# Fitting a helical minibinder to a charged patch on Aim29

How does a small protein grip a surface where positive charges sit beside aromatic rings and prolines? It has to find partners for the lysines and arginines and cover the greasy rings, without leaving buried polar groups short of hydrogen bonds. That is the problem at this site on Altered inheritance rate of mitochondria protein 29 (Aim29), from Saccharomycetales yeast.

Target sequence: MSNQTAFDFNQEEPLTSSSTPLTSCTITVRVIKSFPYRNVKNIIFHDYDLMTKSPQDLFEDSMKYININGSFRPFRNVKYDTLKVYTHAHGSKTVNLVINFEHDDDPKWLLDINESDKKLSDYFIENETEISLYKLDDYITYKANPEEKW

Starting binder, 93 residues long: GLEDLQRIAEETERLLRAIESGDSVAAERAAREVRDLIRELAPDDPFLQLLADQLEAALQAGRGGAPLSEEAIDELISFVEAFQNFRARKEAQ

Computed backbone of the complex, before any changes:
């Protein structure tokens, strides 16, 4: 039984905080070669469709970019295995400049790189979201050493 | 200070130009100069000292007078980028 008053959702307002539709977002992937040395380099994806792209798609697109783009040559010897939301906007001063230490257990922030059915819009991801790509073992080592936190 | 950071930056640019030109001898020399400047001018900056350690490790991989390996060159490039990011943050503060 359809009810027009029960569906008072504006298609353009509830899905985004900006005029940019979820089907055409700018997404930044922060590729982290080394946490201690702060070897971080950004991939910027334009016109990225968060309604059709999965975490697996994002991982594969990122790996393709790293392997093709010459400026990423120094970044190719790390076995990247983890994608995690860094921030929607520029982080507060309490956020580590390399990575966000919070939300390790939050399924809206931590993406499974083998997930092909869920879409990026199912996560805490929208236009101008930054997402970190890293090797989990390196992250664990870095997080355990308080002298390396800034 | 900023004057010390500028001296390190100038030598780091020489390192970058040597890398871009493919001159392994010049790159090795410039990398040693940058390492030594960081050790001398920033002994109390723990992050810059870590970056100097990165340079040291890359230089040791090239021991014996042989040209720097591709892996060593990649580490030098990574150093230049990390230093440039660090300098940009310091100048913004």
């Amino acid at each position: 039984m359809s009810n027009q008053t029960a569906f008072d959702f504006n298609q353009e307002e509830p899905l985004t905080s900006s005029s940019t539709p979820l089907t055409s977002c700018t997404i930044t992937v922060r590729v982290i070669k080394s946490f201690p040395y702060r070897n971080v380099k950004n991939i910027i994806f334009h016109d990225y469709d968060l309604m059709t792209k999965s975490p697996q798609d994002l991982f594969e697109d990122s790996m393709k970019y790293i392997n093709i783009n010459g400026s990423f040559r120094p970044f190719r010897n790390v076995k990247y295995d983890t994608l995690k939301v860094y921030t929607h906007a520029h982080g507060s001063k309490t956020v580590n400049l390399v990575i966000n230490f919070e939300h390790d257990d939050d399924p809206k922030w931590l993406l499974d790189i083998n997930e092909s059915d869920k879409k990026l819009s199912d996560y805490f991801i929208e236009n101008e979201t930054e997402i970190s790509l890293y090797k989990l073992d390196d992250y664990i080592t870095y997080k355990a050493n308080p002298e390396e936190k800034w | 200070g900023l004057e010390d950071l500028q001296r390190i930056a100038e030598e780091t640019e020489r390192l970058l130009r040597a890398i871009e030109s493919g001159d392994s001898v010049a790159a090795e020399r410039a990398a040693r100069e940058v390492r030594d400047l960081i050790r001398e001018l920033a002994p109390d900056d723990p992050f810059l000292q870590l970056l100097a350690d990165q340079l040291e490790a890359a230089l040791q991989a090239g021991r014996g007078g042989a040209p720097l390996s591709e892996e060593a060159i990649d580490e030098l490039i990574s150093f230049v980028e990390a230093f440039q990011n660090f300098r940009a943050r310091k100048e913004a503060q």

All structures and binding outcomes here are computed, not measured.

The binder meets the target with helices 3 and 4. Each variant changes the running best binder, which at first is the starting design.

## 1. Leu51 to Lys, Asn85 to Leu

Leu51, in helix 3, rests against target Tyr37, while Asn85, in helix 4, grazes target Val40. Do lysine and leucine here undermine what the running best does well?

Prediction: Yes, severely.

No reliable bound arrangement emerges. Lysine may spoil a greasy contact, though either change could be responsible.

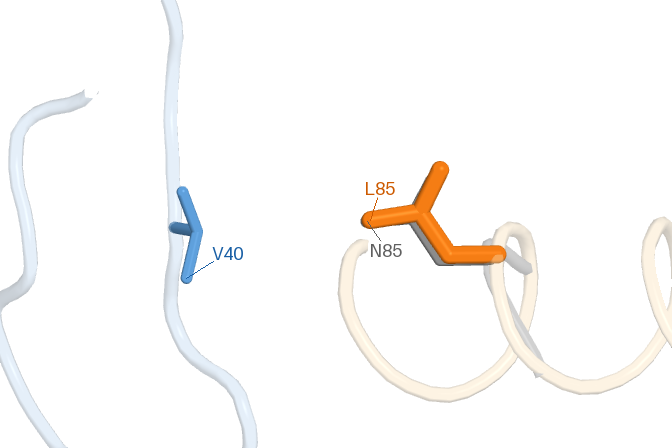
Asn85 to Leu near target Val40, overlaid on the earlier pose, with the old side chain gray, the new orange and the target blue. In every panel, a dashed line is a polar contact in that particular model; the discussion ignores those that don't recur across predictions.

## 2. Val25 to Pro, Ala42 to Phe

Neither Val25, in helix 2, nor Ala42, in a loop, keeps contact with the target. Does changing them raise binding?

Prediction: It doesn't; it lowers it sharply.

The binder's placement becomes uncertain. Contacts don't explain this, but the binder's own fold may be disturbed.

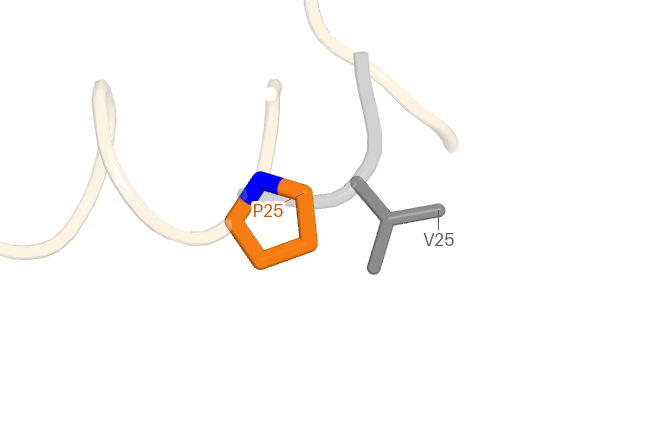
Val25 to Pro, with no target residue close enough to draw.

## 3. Asn85 to Trp

Asn85 only brushes target Val40. If you tried tryptophan there, what would you anticipate for binding?

Prediction: A steep decline.

The binder no longer docks convincingly. Even a lightly engaged position may lack room for so large a ring.

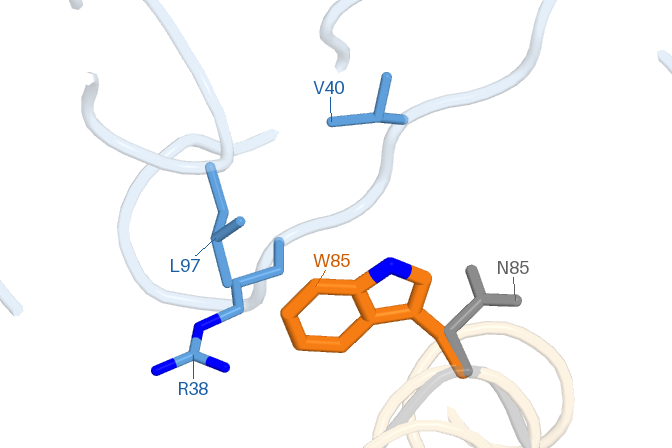
Asn85 to Trp on the earlier pose, with target Arg38, Val40 and Leu97.

## 4. Phe47 to Trp, Ser78 to Thr

Phe47, in helix 3, nestles against target Tyr37, Arg38 and Trp150. Ser78, in helix 4, hydrogen-bonds to target Lys33 and makes a backbone hydrogen bond to target Asn39. Does enlarging both compromise recognition?

Prediction: Yes, recognition is badly compromised.

No clear interface forms. Either the wider ring or threonine's extra methyl could cause crowding.

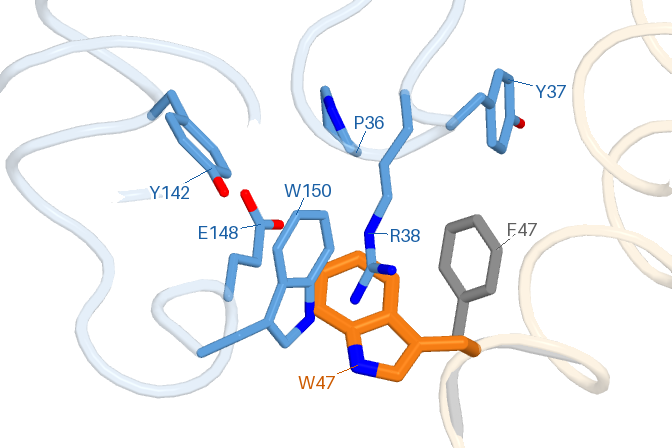
Phe47 to Trp on the earlier pose, with target residues including Tyr37, Arg38 and Trp150.

## 5. Glu81 to Gln, Ala82 to Ile

In helix 4, Glu81 forms a salt bridge with target Lys41, and Ala82 skims target Tyr37, Arg38 and Asn39. Do these changes affect binding?

Prediction: They seem to: binding weakens greatly.

The binding mode is unresolved. Glutamine removes the charge, and isoleucine may push the helix away.

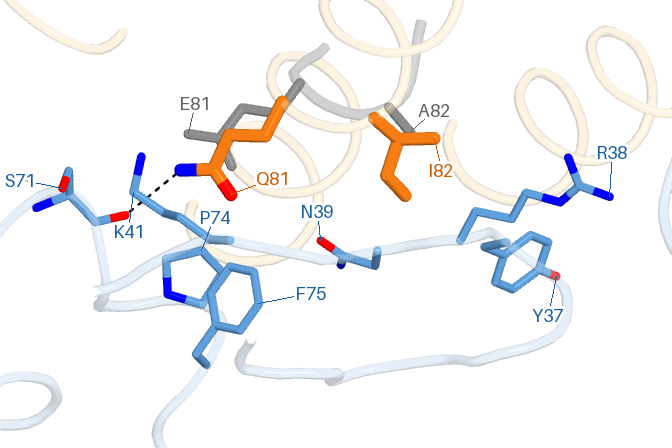
Glu81 to Gln and Ala82 to Ile, with target residues including Tyr37, Asn39 and Lys41.

## 6. Phe47 to Tyr

Phe47 lies against target Tyr37, Arg38 and Trp150. Does adding a hydroxyl to its ring undermine the running best?

Prediction: No, it builds on it substantially.

Binder Tyr47 still packs against target Tyr37 and Arg38, gives up the Trp150 contact, and gains a hydrogen bond to the backbone of Tyr37. The hydroxyl probably anchors a ring that already fits. This variant becomes the running best.

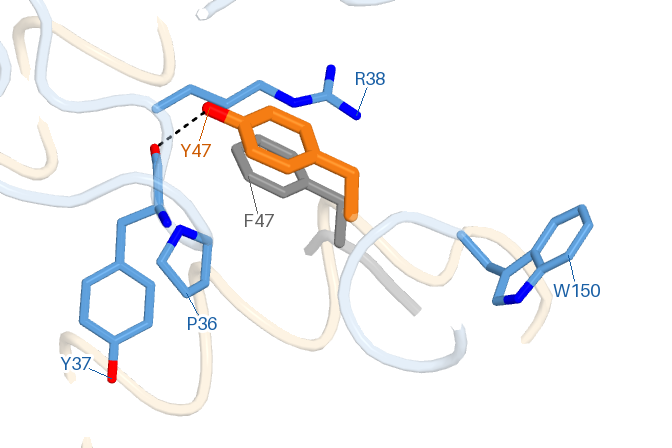
Phe47 to Tyr, with target Pro36, Tyr37, Arg38 and Trp150.

## 7. Asp74 to His, Ser78 to Ile

Asp74, in helix 4, forms a salt bridge with target Arg73 and touches target Pro74. Ser78 hydrogen-bonds to target Lys33 and Asn39. Does replacing them raise binding?

Prediction: It doesn't; binding falls a long way.

No dependable complex emerges, plausibly because two positive target residues lose their partners.

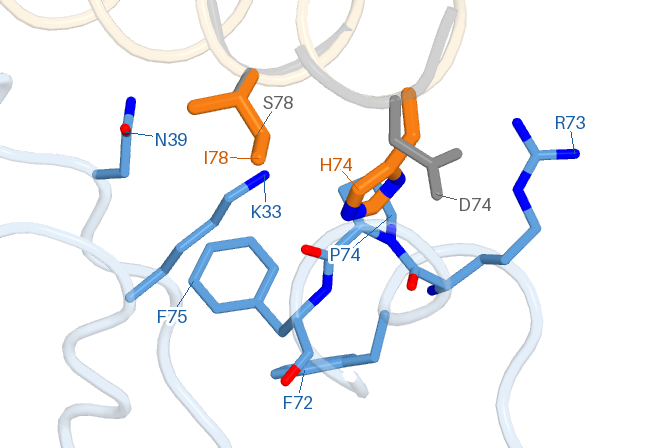
Asp74 to His and Ser78 to Ile on the earlier pose, near target Lys33, Asn39, Arg73 and Pro74.

## 8. Tyr47 to Arg, Arg89 to Val

Tyr47 holds target Tyr37 and Arg38. Arg89, in helix 4, leans on target Leu97, near the like charge of target Arg38. What would you expect from changing both?

Prediction: A large decline.

The binder finds no definite seat. Valine removes a possible repulsion, but Arg47 may create another while sacrificing the ring.

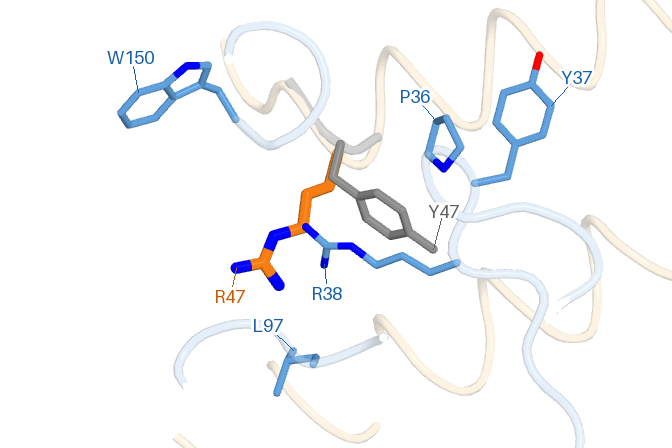
Tyr47 to Arg on the earlier pose, near target Tyr37, Arg38 and Trp150.

## 9. Ile77 to Trp, Ser78 to Arg

Ile77, in helix 4, sits against target Pro74, and Ser78 hydrogen-bonds to target Lys33 and Asn39. Do bulkier replacements compromise recognition?

Prediction: Yes, heavily.

Docking becomes uncertain. Arginine could repel target Lys33, and tryptophan may not fit.

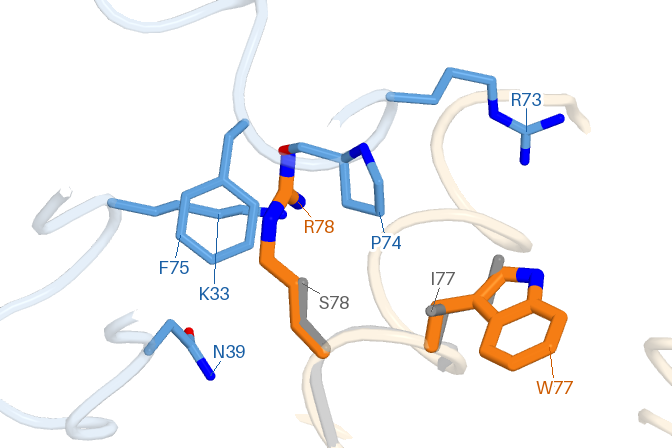
Ile77 to Trp and Ser78 to Arg on the earlier pose, near target Lys33, Asn39 and Pro74.

## 10. Leu51 to Phe, Glu81 to Leu

Leu51 contacts target Tyr37, and Glu81 pairs with target Lys41. Do these hydrophobic replacements affect binding?

Prediction: They appear to: binding weakens drastically.

The binder adopts a different pose, with Phe51 on target Trp150 and Leu81 against target Lys33, Asn39, Pro74 and Phe75. The new packing apparently cannot replace the original fit and salt bridge.

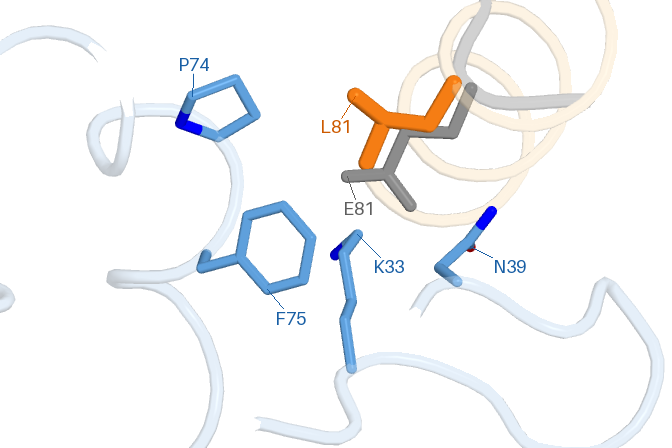
Glu81 to Leu, with the old binder overlaid on the new pose beside target Lys33, Asn39, Pro74 and Phe75.

## 11. Tyr47 to Trp, Arg89 to Ile

Tyr47 hydrogen-bonds to the backbone of target Tyr37, and Arg89 touches target Leu97. Do these changes undermine the running best?

Prediction: Yes, by a wide margin.

Trp47 merely grazes target Arg38, and Ile89 makes no lasting contact. Binder Leu50 and Leu51 also lose their hold on target Tyr37, suggesting that helix 3 is displaced.

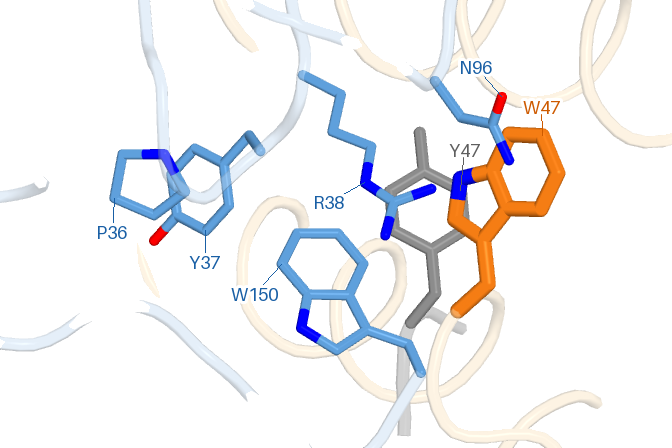
Tyr47 to Trp, with target residues including Tyr37, Arg38 and Trp150.

## 12. Tyr47 to Ile, Ile77 to Ala

Tyr47 covers target Tyr37 and Arg38, while Ile77 meets target Pro74. Do smaller side chains raise binding?

Prediction: They don't; they lower it greatly.

No trustworthy pose remains. Isoleucine lacks the ring and hydroxyl, and alanine probably falls short of target Pro74.

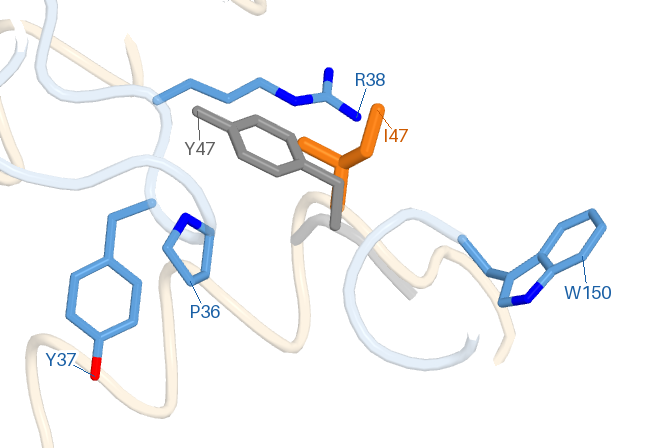
Tyr47 to Ile on the earlier pose, with target Pro36, Tyr37, Arg38 and Trp150.

## 13. Leu50 to Tyr

Leu50, in helix 3, presses against target Tyr37. What would you anticipate from tyrosine here?

Prediction: A major decline in binding.

This change alone leaves the complex ill-defined. A longer, rigid side chain with a polar tip may not fit where leucine does.

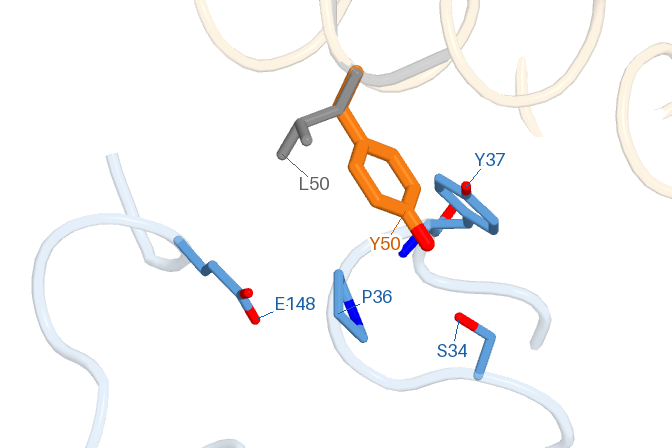
Leu50 to Tyr on the earlier pose, with target Ser34, Pro36, Tyr37 and Glu148.

## 14. Glu81 to Arg, Ala82 to Asn

Glu81 offsets the charge of target Lys41, and Ala82 lightly contacts target Tyr37 through Asn39. Do these changes compromise recognition?

Prediction: Yes, recognition suffers severely.

The binder cannot be placed reliably. Charge reversal likely turns attraction into repulsion, and asparagine may add crowding.

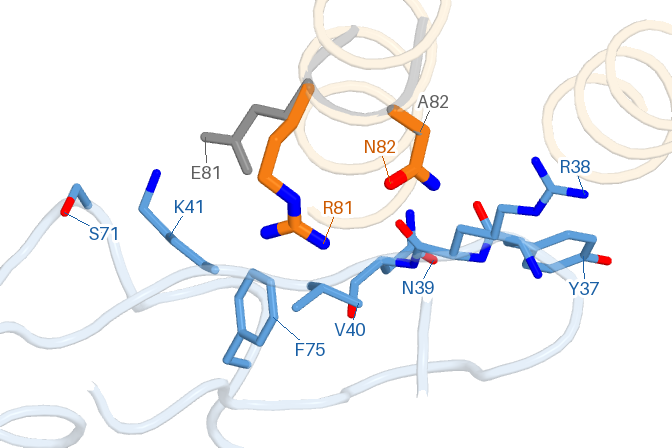
Glu81 to Arg and Ala82 to Asn on the earlier pose, near target Tyr37, Asn39 and Lys41.

## 15. Asp44 to Glu, Leu55 to Val

Neither Asp44, in a loop, nor Leu55, in helix 3, consistently touches the target. Do these conservative changes affect binding?

Prediction: They seem to: binding improves.

Neither new residue makes a steady target contact, so contacts don't explain the gain. One or both may subtly adjust helix 3. Both join Tyr47 in the new running best.

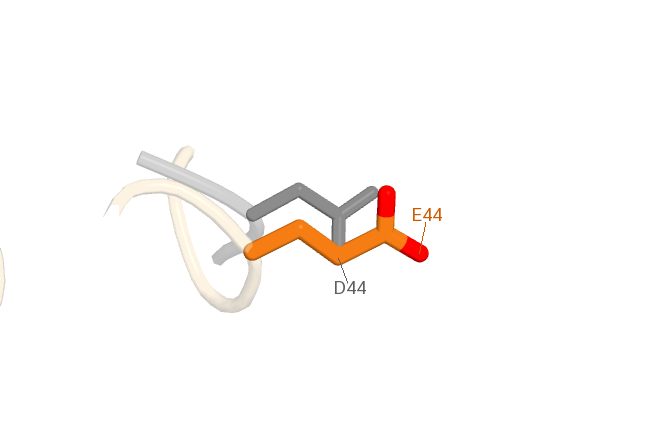
Asp44 to Glu, with no target residue near enough to show.

## 16. Gln54 to Ser, Glu81 to Asp

Gln54, in helix 3, lies against target Tyr37 and hydrogen-bonds to target Asn39. Glu81 reaches target Lys41. Does shortening both undermine the running best?

Prediction: Yes, it undermines it badly.

No convincing interface survives. Polarity and charge are retained, so reach may matter at one or both positions.

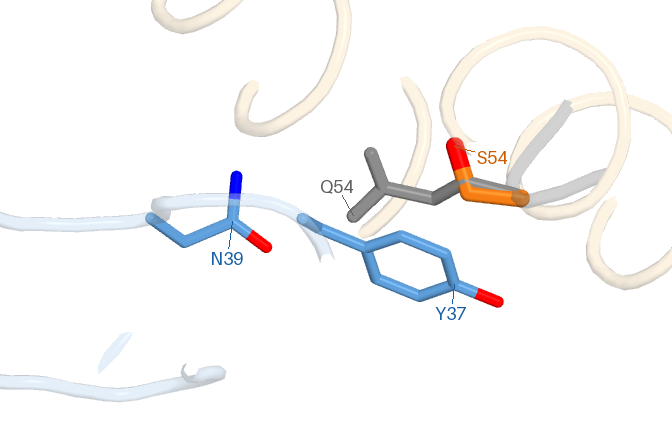
Gln54 to Ser on the earlier pose, with target Tyr37 and Asn39.

## 17. Glu81 to Leu, Ala82 to Val

Glu81 bridges to target Lys41, and Ala82 just reaches target Tyr37 through Asn39. Does a greasier pair raise binding?

Prediction: It doesn't; binding drops steeply.

The bound arrangement is unclear. The lost salt bridge, valine's added bulk or both may be responsible.

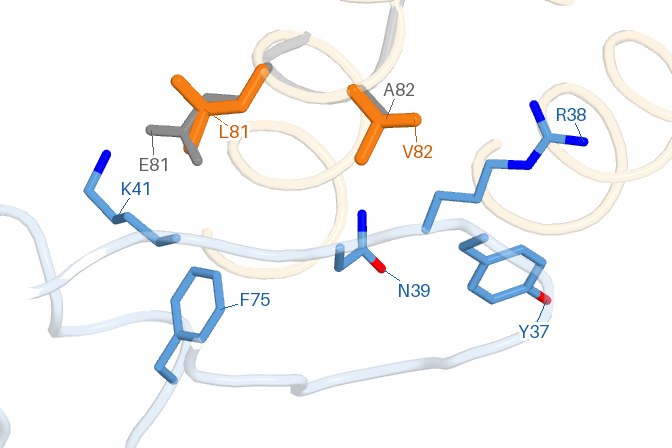
Glu81 to Leu and Ala82 to Val on the earlier pose, near target Tyr37, Asn39 and Lys41.

## What this target wants

The best design overall is variant 15, carrying Asp44 to Glu, Phe47 to Tyr and Leu55 to Val. It is predicted to bind far better than the start, with a confidently modelled interface.

Final binder: GLEDLQRIAEETERLLRAIESGDSVAAERAAREVRDLIRELAPEDPYLQLLADQVEAALQAGRGGAPLSEEAIDELISFVEAFQNFRARKEAQ

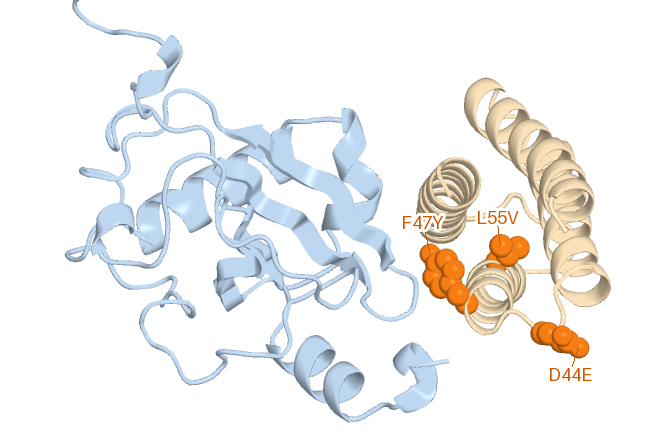
The final complex, with the target pale blue, the binder pale orange and changed side chains as orange spheres.

On helix 3, the predictions favor close packing around target Tyr37. Binder position 47 does best as tyrosine, which combines a ring with a hydrogen bond to the target backbone. Leucines at 50 and 51 add hydrophobic contact, Gln54 reaches target Asn39, and Pro46 rests on target Trp150.

On helix 4, they favor acids facing positive charges: binder Asp74, Glu75 and Glu81 pair with target Arg73, Lys33 and Lys41, respectively. The binder's small, polar Ser78 supplies hydrogen bonds, its aliphatic Ile77 covers target Pro74, and its Arg89 lies against target Leu97.

The predictions argue against tyrosine at binder position 50 and tryptophan at 85, each tested alone. Paired changes suggest, less decisively, avoiding extra bulk at 78 and 82, tryptophan or nonaromatic residues at 47, and any loss of charge or reach at 81. Positions without steady target contacts also deserve attention, since changes there move predicted binding in both directions.